The target is a bacterial DUF488 domain-containing protein.

Target sequence: MSKIKIAIQRAYDAPAEEEESFRVLVDRLWPRGLKKENLELDFWAKDISPSAEVRKKYHSHPDDFAAFKKSYLKELESNPNLDFLTKELGKHKRIILLYASKDKEHNNAVVLKEFLEKKMG

Starting minibinder: QFAYILKQFKKLSPEGQKKFIKRLEEYLAYREALEEEEEEEEDEEGYEEFEEQAQMFFDLQMLKRYAADNQ

Co-folded model of the target and the binder:
Amino acid sequence: MSKIKIAIQRAYDAPAEEEESFRVLVDRLWPRGLKKENLELDFWAKDISPSAEVRKKYHSHPDDFAAFKKSYLKELESNPNLDFLTKELGKHKRIILLYASKDKEHNNAVVLKEFLEKKMG
Amino acid sequence: QFAYILKQFKKLSPEGQKKFIKRLEEYLAYREALEEEEEEEEDEEGYEEFEEQAQMFFDLQMLKRYAADNQ
């Protein structure tokens, strides 16, 4: 069943791929300096992003990604946008989650990718 | 929040959904025309307005997809 390929990509690092994908921005804020027409984005899932509370706590404790991940996963489990998002993502063979953070290993898109792979896999 | 918008959109008849999409498309086109006549400052209020319009644009595209799949 799990033919869906989910990848993450930093919004600033690459132009859109030639291969067809469904591209979703998963940050609460739009990446500064990027024009809407230059980011080949299909949906801005702002409401799936971590809450201000979770983001603020992580900012205060940036060495504790595990705590951030735990808190964000808890928010995802009850997010009212999740059912719609997973149904829409399921229509596509390739998904790209876009994020703005410079930290490519410790960010919300990494957590969301893992969550979606379990939910939809 | 998109979940709320979608919930309200689902309450509309198919004709009401088409009208809502058309009105939103017209509004966004109007806003784009205004941007050509004004130089936007890079301050917090200007950026927030940009983000609101960008969010509205993508929400609209998603509503159009929903309507096509469920009508």

All structures and binding effects here are model predictions, so experiments might show something different.

## Mutant 1

Does F2L+M62D+R65K help, hurt or do nothing? It hurts predicted binding, and the starting design remains the running best. The binder's F2 (first helix) and M62 (third helix) both rest against target F43 and F84, while R65 forms a salt bridge with target D42. The mutant cannot be placed reliably. Aspartate probably suits that aromatic patch poorly, though no edit is isolated.

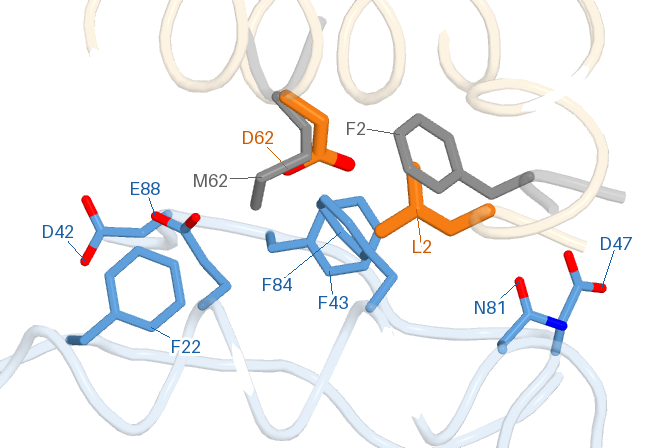
F2L and M62D overlaid on the earlier pose near target F43, F84 and E88, with old side chains gray, new ones orange and target residues blue. Each close-up shows one of several predicted models, with close polar atoms joined by dashes; the text follows the consensus of the predictions, so the two can differ.

## Mutant 2

Any binding benefit from E51Q? Yes, a predicted benefit, and the edit joins the running best. In the third helix, glutamine keeps glutamate's hydrogen bond to the target's W30 backbone and its contacts with W30 and W44, and adds L29. A neutral amide may be easier to bury here than a charge.

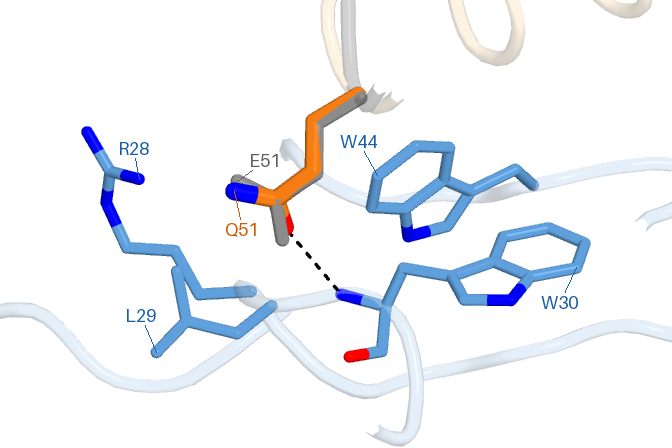
E51Q beside target L29, W30 and W44.

## Mutant 3

Is F58Y+D69E a gain, a loss or a wash? A large predicted loss. The binder's F58 nestles among target W30, K36, L41, D42, F43 and W44, while D69 pairs with target K91 close to the like-charged E88. With a hydroxyl added to one and the other lengthened, no dependable pose emerges. Either edit could be responsible.

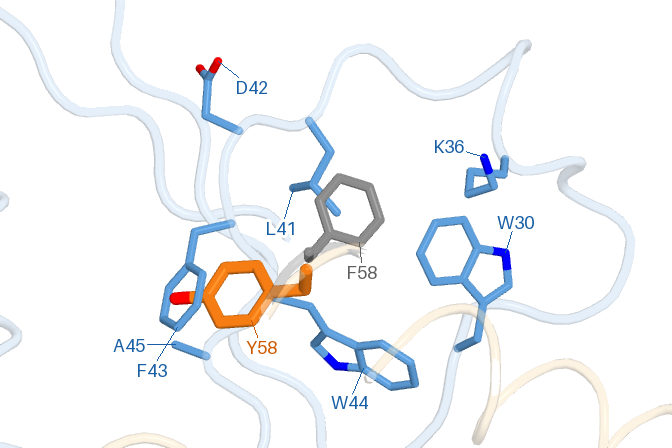
F58Y overlaid on the earlier pose, among target W30, L41, F43 and W44.

## Mutant 4

Is F2K+E32D worth making? Probably not, as binding is predicted to fall sharply. The binder's E32, in the second helix, only grazes target K36, whereas F2 lies against target F43 and F84. The mutant's placement is uncertain, but trading that ring for a charge seems the likelier cause.

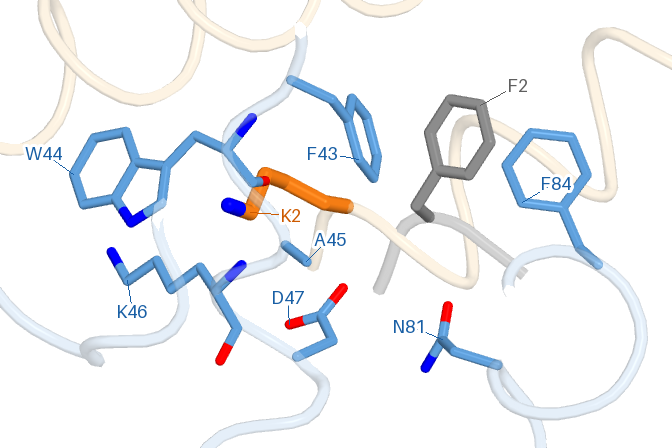
F2K overlaid on the earlier pose near target F43, D47 and F84.

## Mutant 5

How does M62F+D69E rate? It hurts predicted binding badly. A rigid ring replaces the flexible methionine that fits against target F43, F84 and E88, and the acid facing target K91 grows longer. The model cannot settle on a pose, and the two effects cannot be separated.

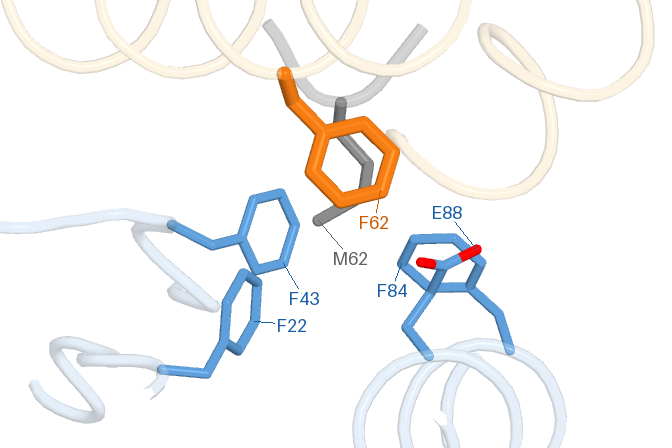
M62F with target F22, F43, F84 and E88.

## Mutant 6

Does binding benefit from F50N+F58Y+D69E? No, the set is a serious predicted liability, with no trustworthy pose. It repeats mutant 3 and also removes the binder ring that covers target W30 and K36. That pair already fares badly, so this says little about asparagine at 50.

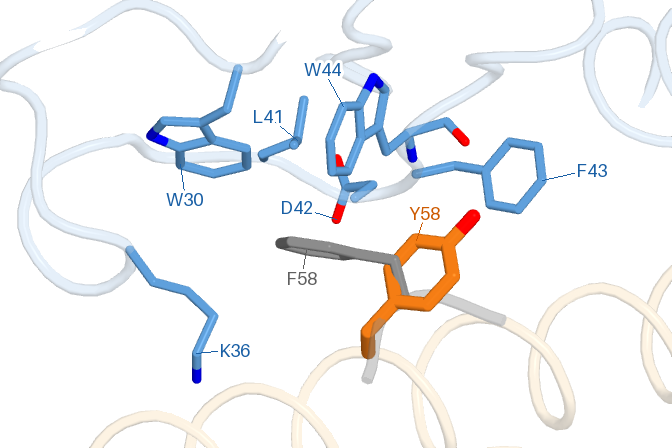
F58Y overlaid on the earlier pose, with target W30, K36, F43 and W44.

## Mutant 7

Gain, loss or wash for E40D+Q53I? A predicted gain, and both edits enter the running best. Neither binder position, 40 in a loop or 53 in the third helix, touches the target consistently before or after. The binder's Q51 even loses target L29, so the contacts do not explain the gain.

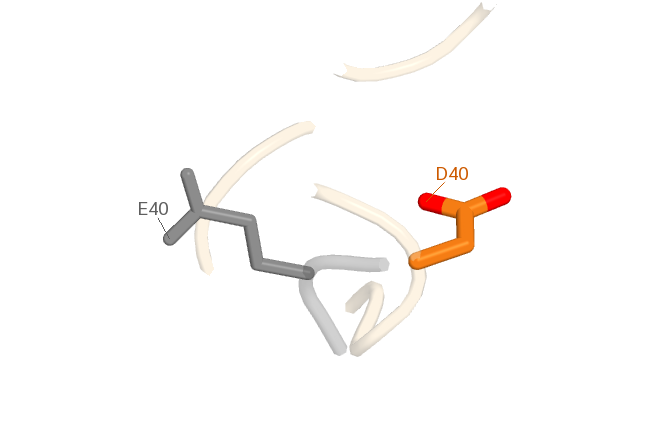
E40D with the old binder overlaid on the new pose, and no target residue near enough to draw.

## Mutant 8

Is F58Y worth trying alone? Probably not here, since predicted binding drops steeply and the pose becomes unreliable. The only addition is a hydroxyl, which in this design may be hard to accommodate in the largely nonpolar pocket around target W30, L41, F43 and W44.

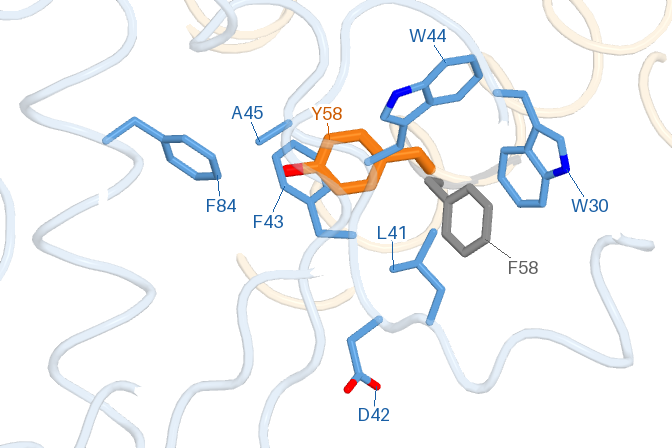
F58Y overlaid on the earlier pose, among target W30, L41, F43 and W44.

## Mutant 9

Does F2A+F57N help or hurt? It hurts greatly in the prediction, leaving no convincing pose. The binder loses two rings, one against target F43 and F84 and one against target K36. The smaller replacements offer less nonpolar surface, though neither can be singled out.

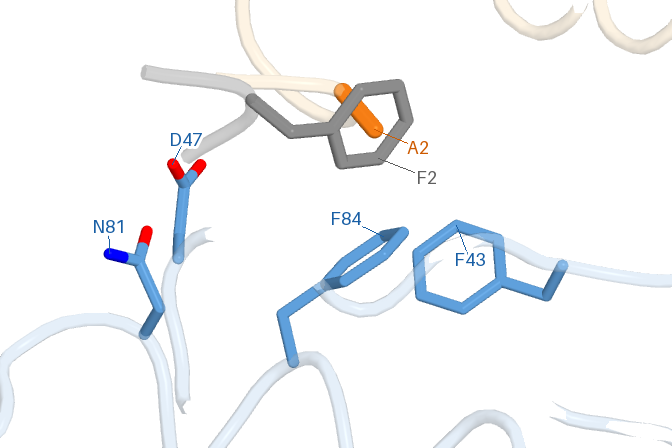
F2A near target F43, D47, N81 and F84.

## Mutant 10

Any benefit from M62F alone? None, it is a major predicted liability, and the binder's position becomes uncertain. Phenylalanine seems a natural partner for target F43 and F84, but with the binder's present neighboring residues it may not fit as pliable methionine does.

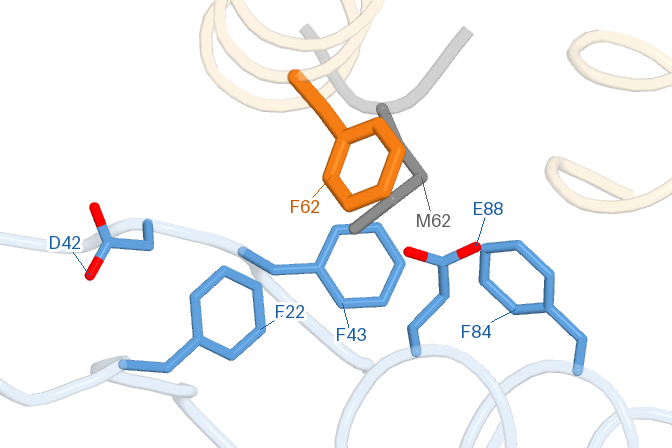
M62F beside target F43, F84 and E88.

## Mutant 11

Is A3Y+F58Y+M62F a gain, a loss or a wash? A predicted gain, and all three edits join the running best. In the first helix, Y3 keeps alanine's contacts with target P80 and N81, including the backbone hydrogen bond to N81, and also reaches F84. Y58 fills the same pocket as before, minus target D42, and F62 keeps methionine's partners. The binder's Q51 regains target L29, while its E32 loses a salt bridge to target K36.

F58Y and M62F each lower predicted binding alone, so the edits appear to depend on one another. Perhaps the rings settle into a shared fit around target F43 and F84.

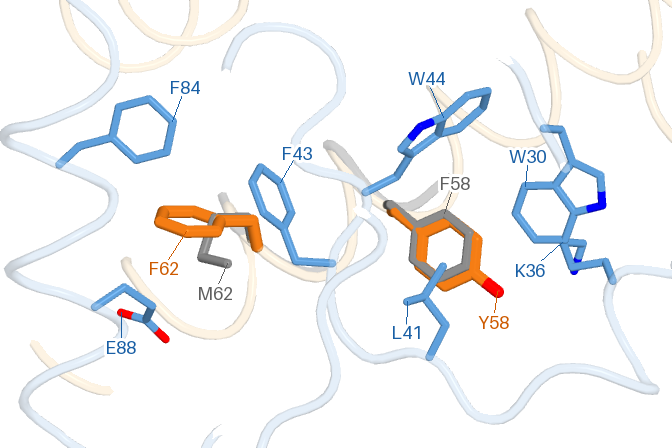
F58Y and M62F with target W30, L41, F43, W44 and F84.

## Mutant 12

Is F57D worth it? Probably not, as binding is predicted to fall. The binder's F57 now only brushes target K36, and aspartate makes a salt bridge there. However, the binder's A54 shifts from target W30 to K36. An exposed charge pair may be worth less than the lost tryptophan contact.

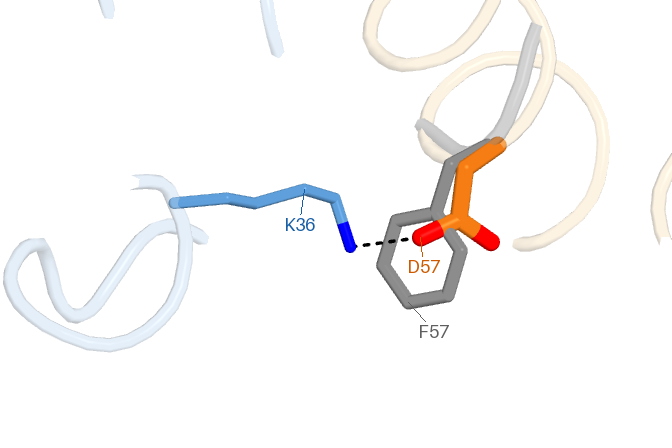
F57D beside target K36.

## Mutant 13

How does Y47R rate? It hurts predicted binding severely, and no firm pose remains. The binder's Y47, in the third helix, hydrogen bonds to the target's W30 backbone and leans against R32. Arginine removes the ring and brings a positive charge toward another, which likely explains the drop.

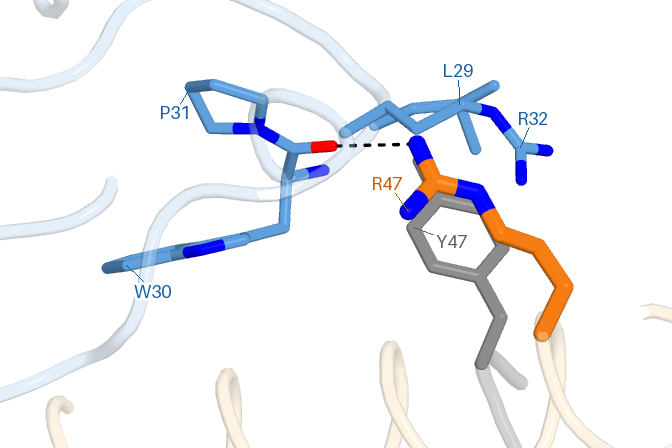
Y47R near target W30, P31 and R32.

## Mutant 14

Any benefit from reverting with Y58F? None, it is a large predicted liability, with no reliable placement. Phenylalanine was the better occupant of the target's W30 pocket earlier, but alongside binder Y3 and F62 the preference reverses. Y58 shows no hydrogen bond that would explain this.

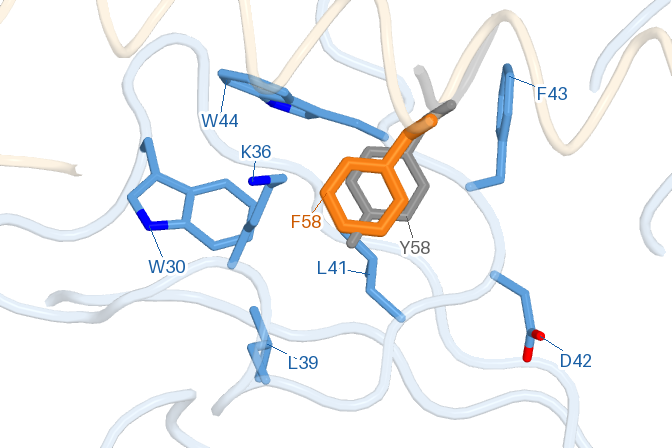
Y58F among target W30, K36, L41, F43 and W44.

## Mutant 15

Gain, loss or wash for F57H+D69E? A heavy predicted loss, with the pose in doubt. Histidine puts a more polar ring near target K36, and glutamate lengthens the partner of target K91. Every mutant carrying D69E so far fares badly, but always with other edits present.

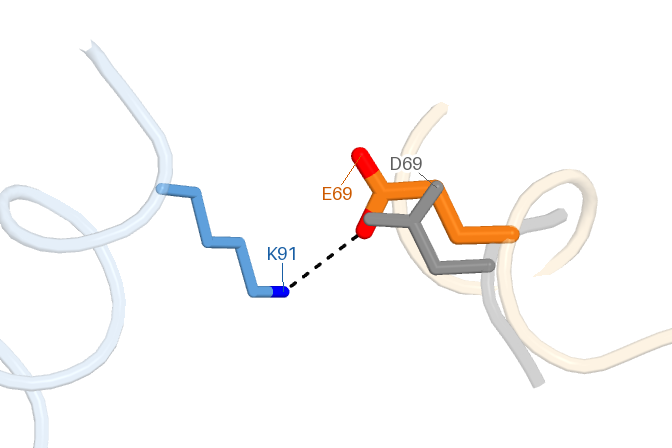
D69E beside target K91.

## Mutant 16

Is Y3A+D59N+D69E worth making? Probably not, since predicted binding falls a long way. The binder's A3 retains target N81 and F84 but loses P80. N59 skims target F43 as aspartate did, and E69 keeps the same charged neighbors. The missing tyrosine is a plausible but unproven cause.

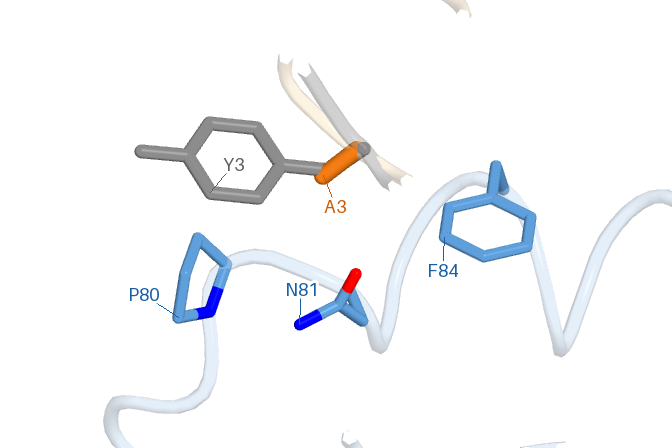
Y3A with target P80, N81 and F84.

## Mutant 17

Does Y3A+Y47R+D69E help or hurt? It hurts predicted binding badly, and the model cannot place the binder with confidence. Tyrosines disappear from beside both target P80 and target R32. Y47R alone causes a large predicted drop, so little is learned about the other edits.

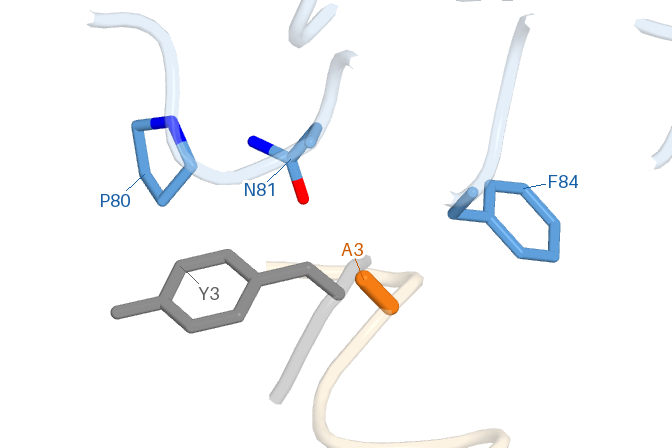
Y3A near target P80, N81 and F84.

## Mutant 18

Any binding benefit from Y3F? None, it is a large predicted liability. Without its hydroxyl, the ring contacts target D47, N81 and L85, giving up P80, F84 and the backbone hydrogen bond to N81. The binder's Q1 loses target D47 and N81, and its F2 loses F84. The hydroxyl may help orient the ring and, with it, this end of the binder.

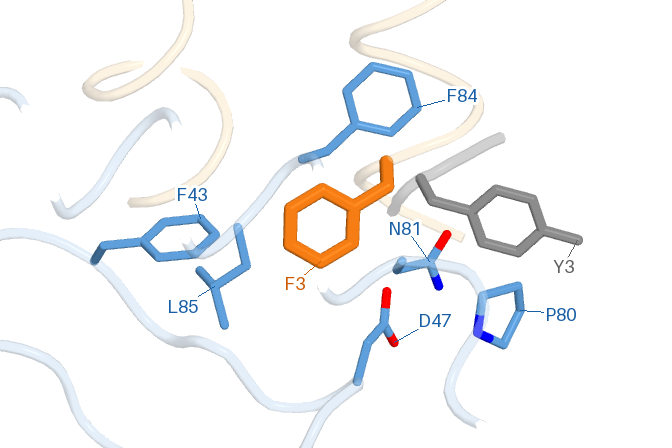
Y3F with target D47, P80, N81, F84 and L85.

## What the predictions favor

The best design overall is mutant 11, carrying A3Y+E40D+E51Q+Q53I+F58Y+M62F. It has a confidently modelled interface and is predicted to bind far better than the start.

Final minibinder: QFYYILKQFKKLSPEGQKKFIKRLEEYLAYREALEEEEEDEEDEEGYEEFQEIAQMFYDLQFLKRYAADNQ

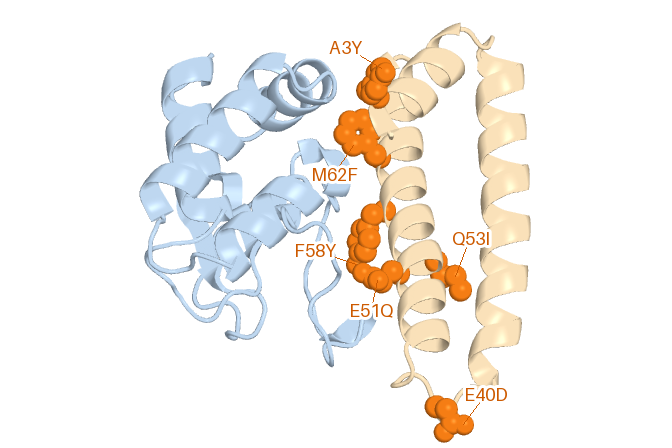
The final complex, with the target pale blue, the binder pale orange and side chains that differ from the start as orange spheres.

The predictions favor covering two aromatic patches on the target. Around target F43 and F84, the binder supplies F2, Y3, L6 and F62, with tyrosine clearly preferred to phenylalanine at 3. Around target W30 and W44, it supplies F50, a small A54 and Y58. Binder positions 3, 58 and 62 are best treated as a set, because Y58 and F62 are favored only when combined with each other and Y3.

Polar binder residues anchor these patches. Y47 and a neutral Q51 hydrogen bond to the target's W30 backbone, and Q55 to that of W44. At the edges, binder E44, R65 and D69 pair with target R32, E88 and K91 respectively.

The predictions argue against arginine at binder position 47 and aspartate at 57, despite the latter's salt bridge. Replacing F2, putting an acid at 62 and lengthening D69 also look risky, though these appear only alongside other edits.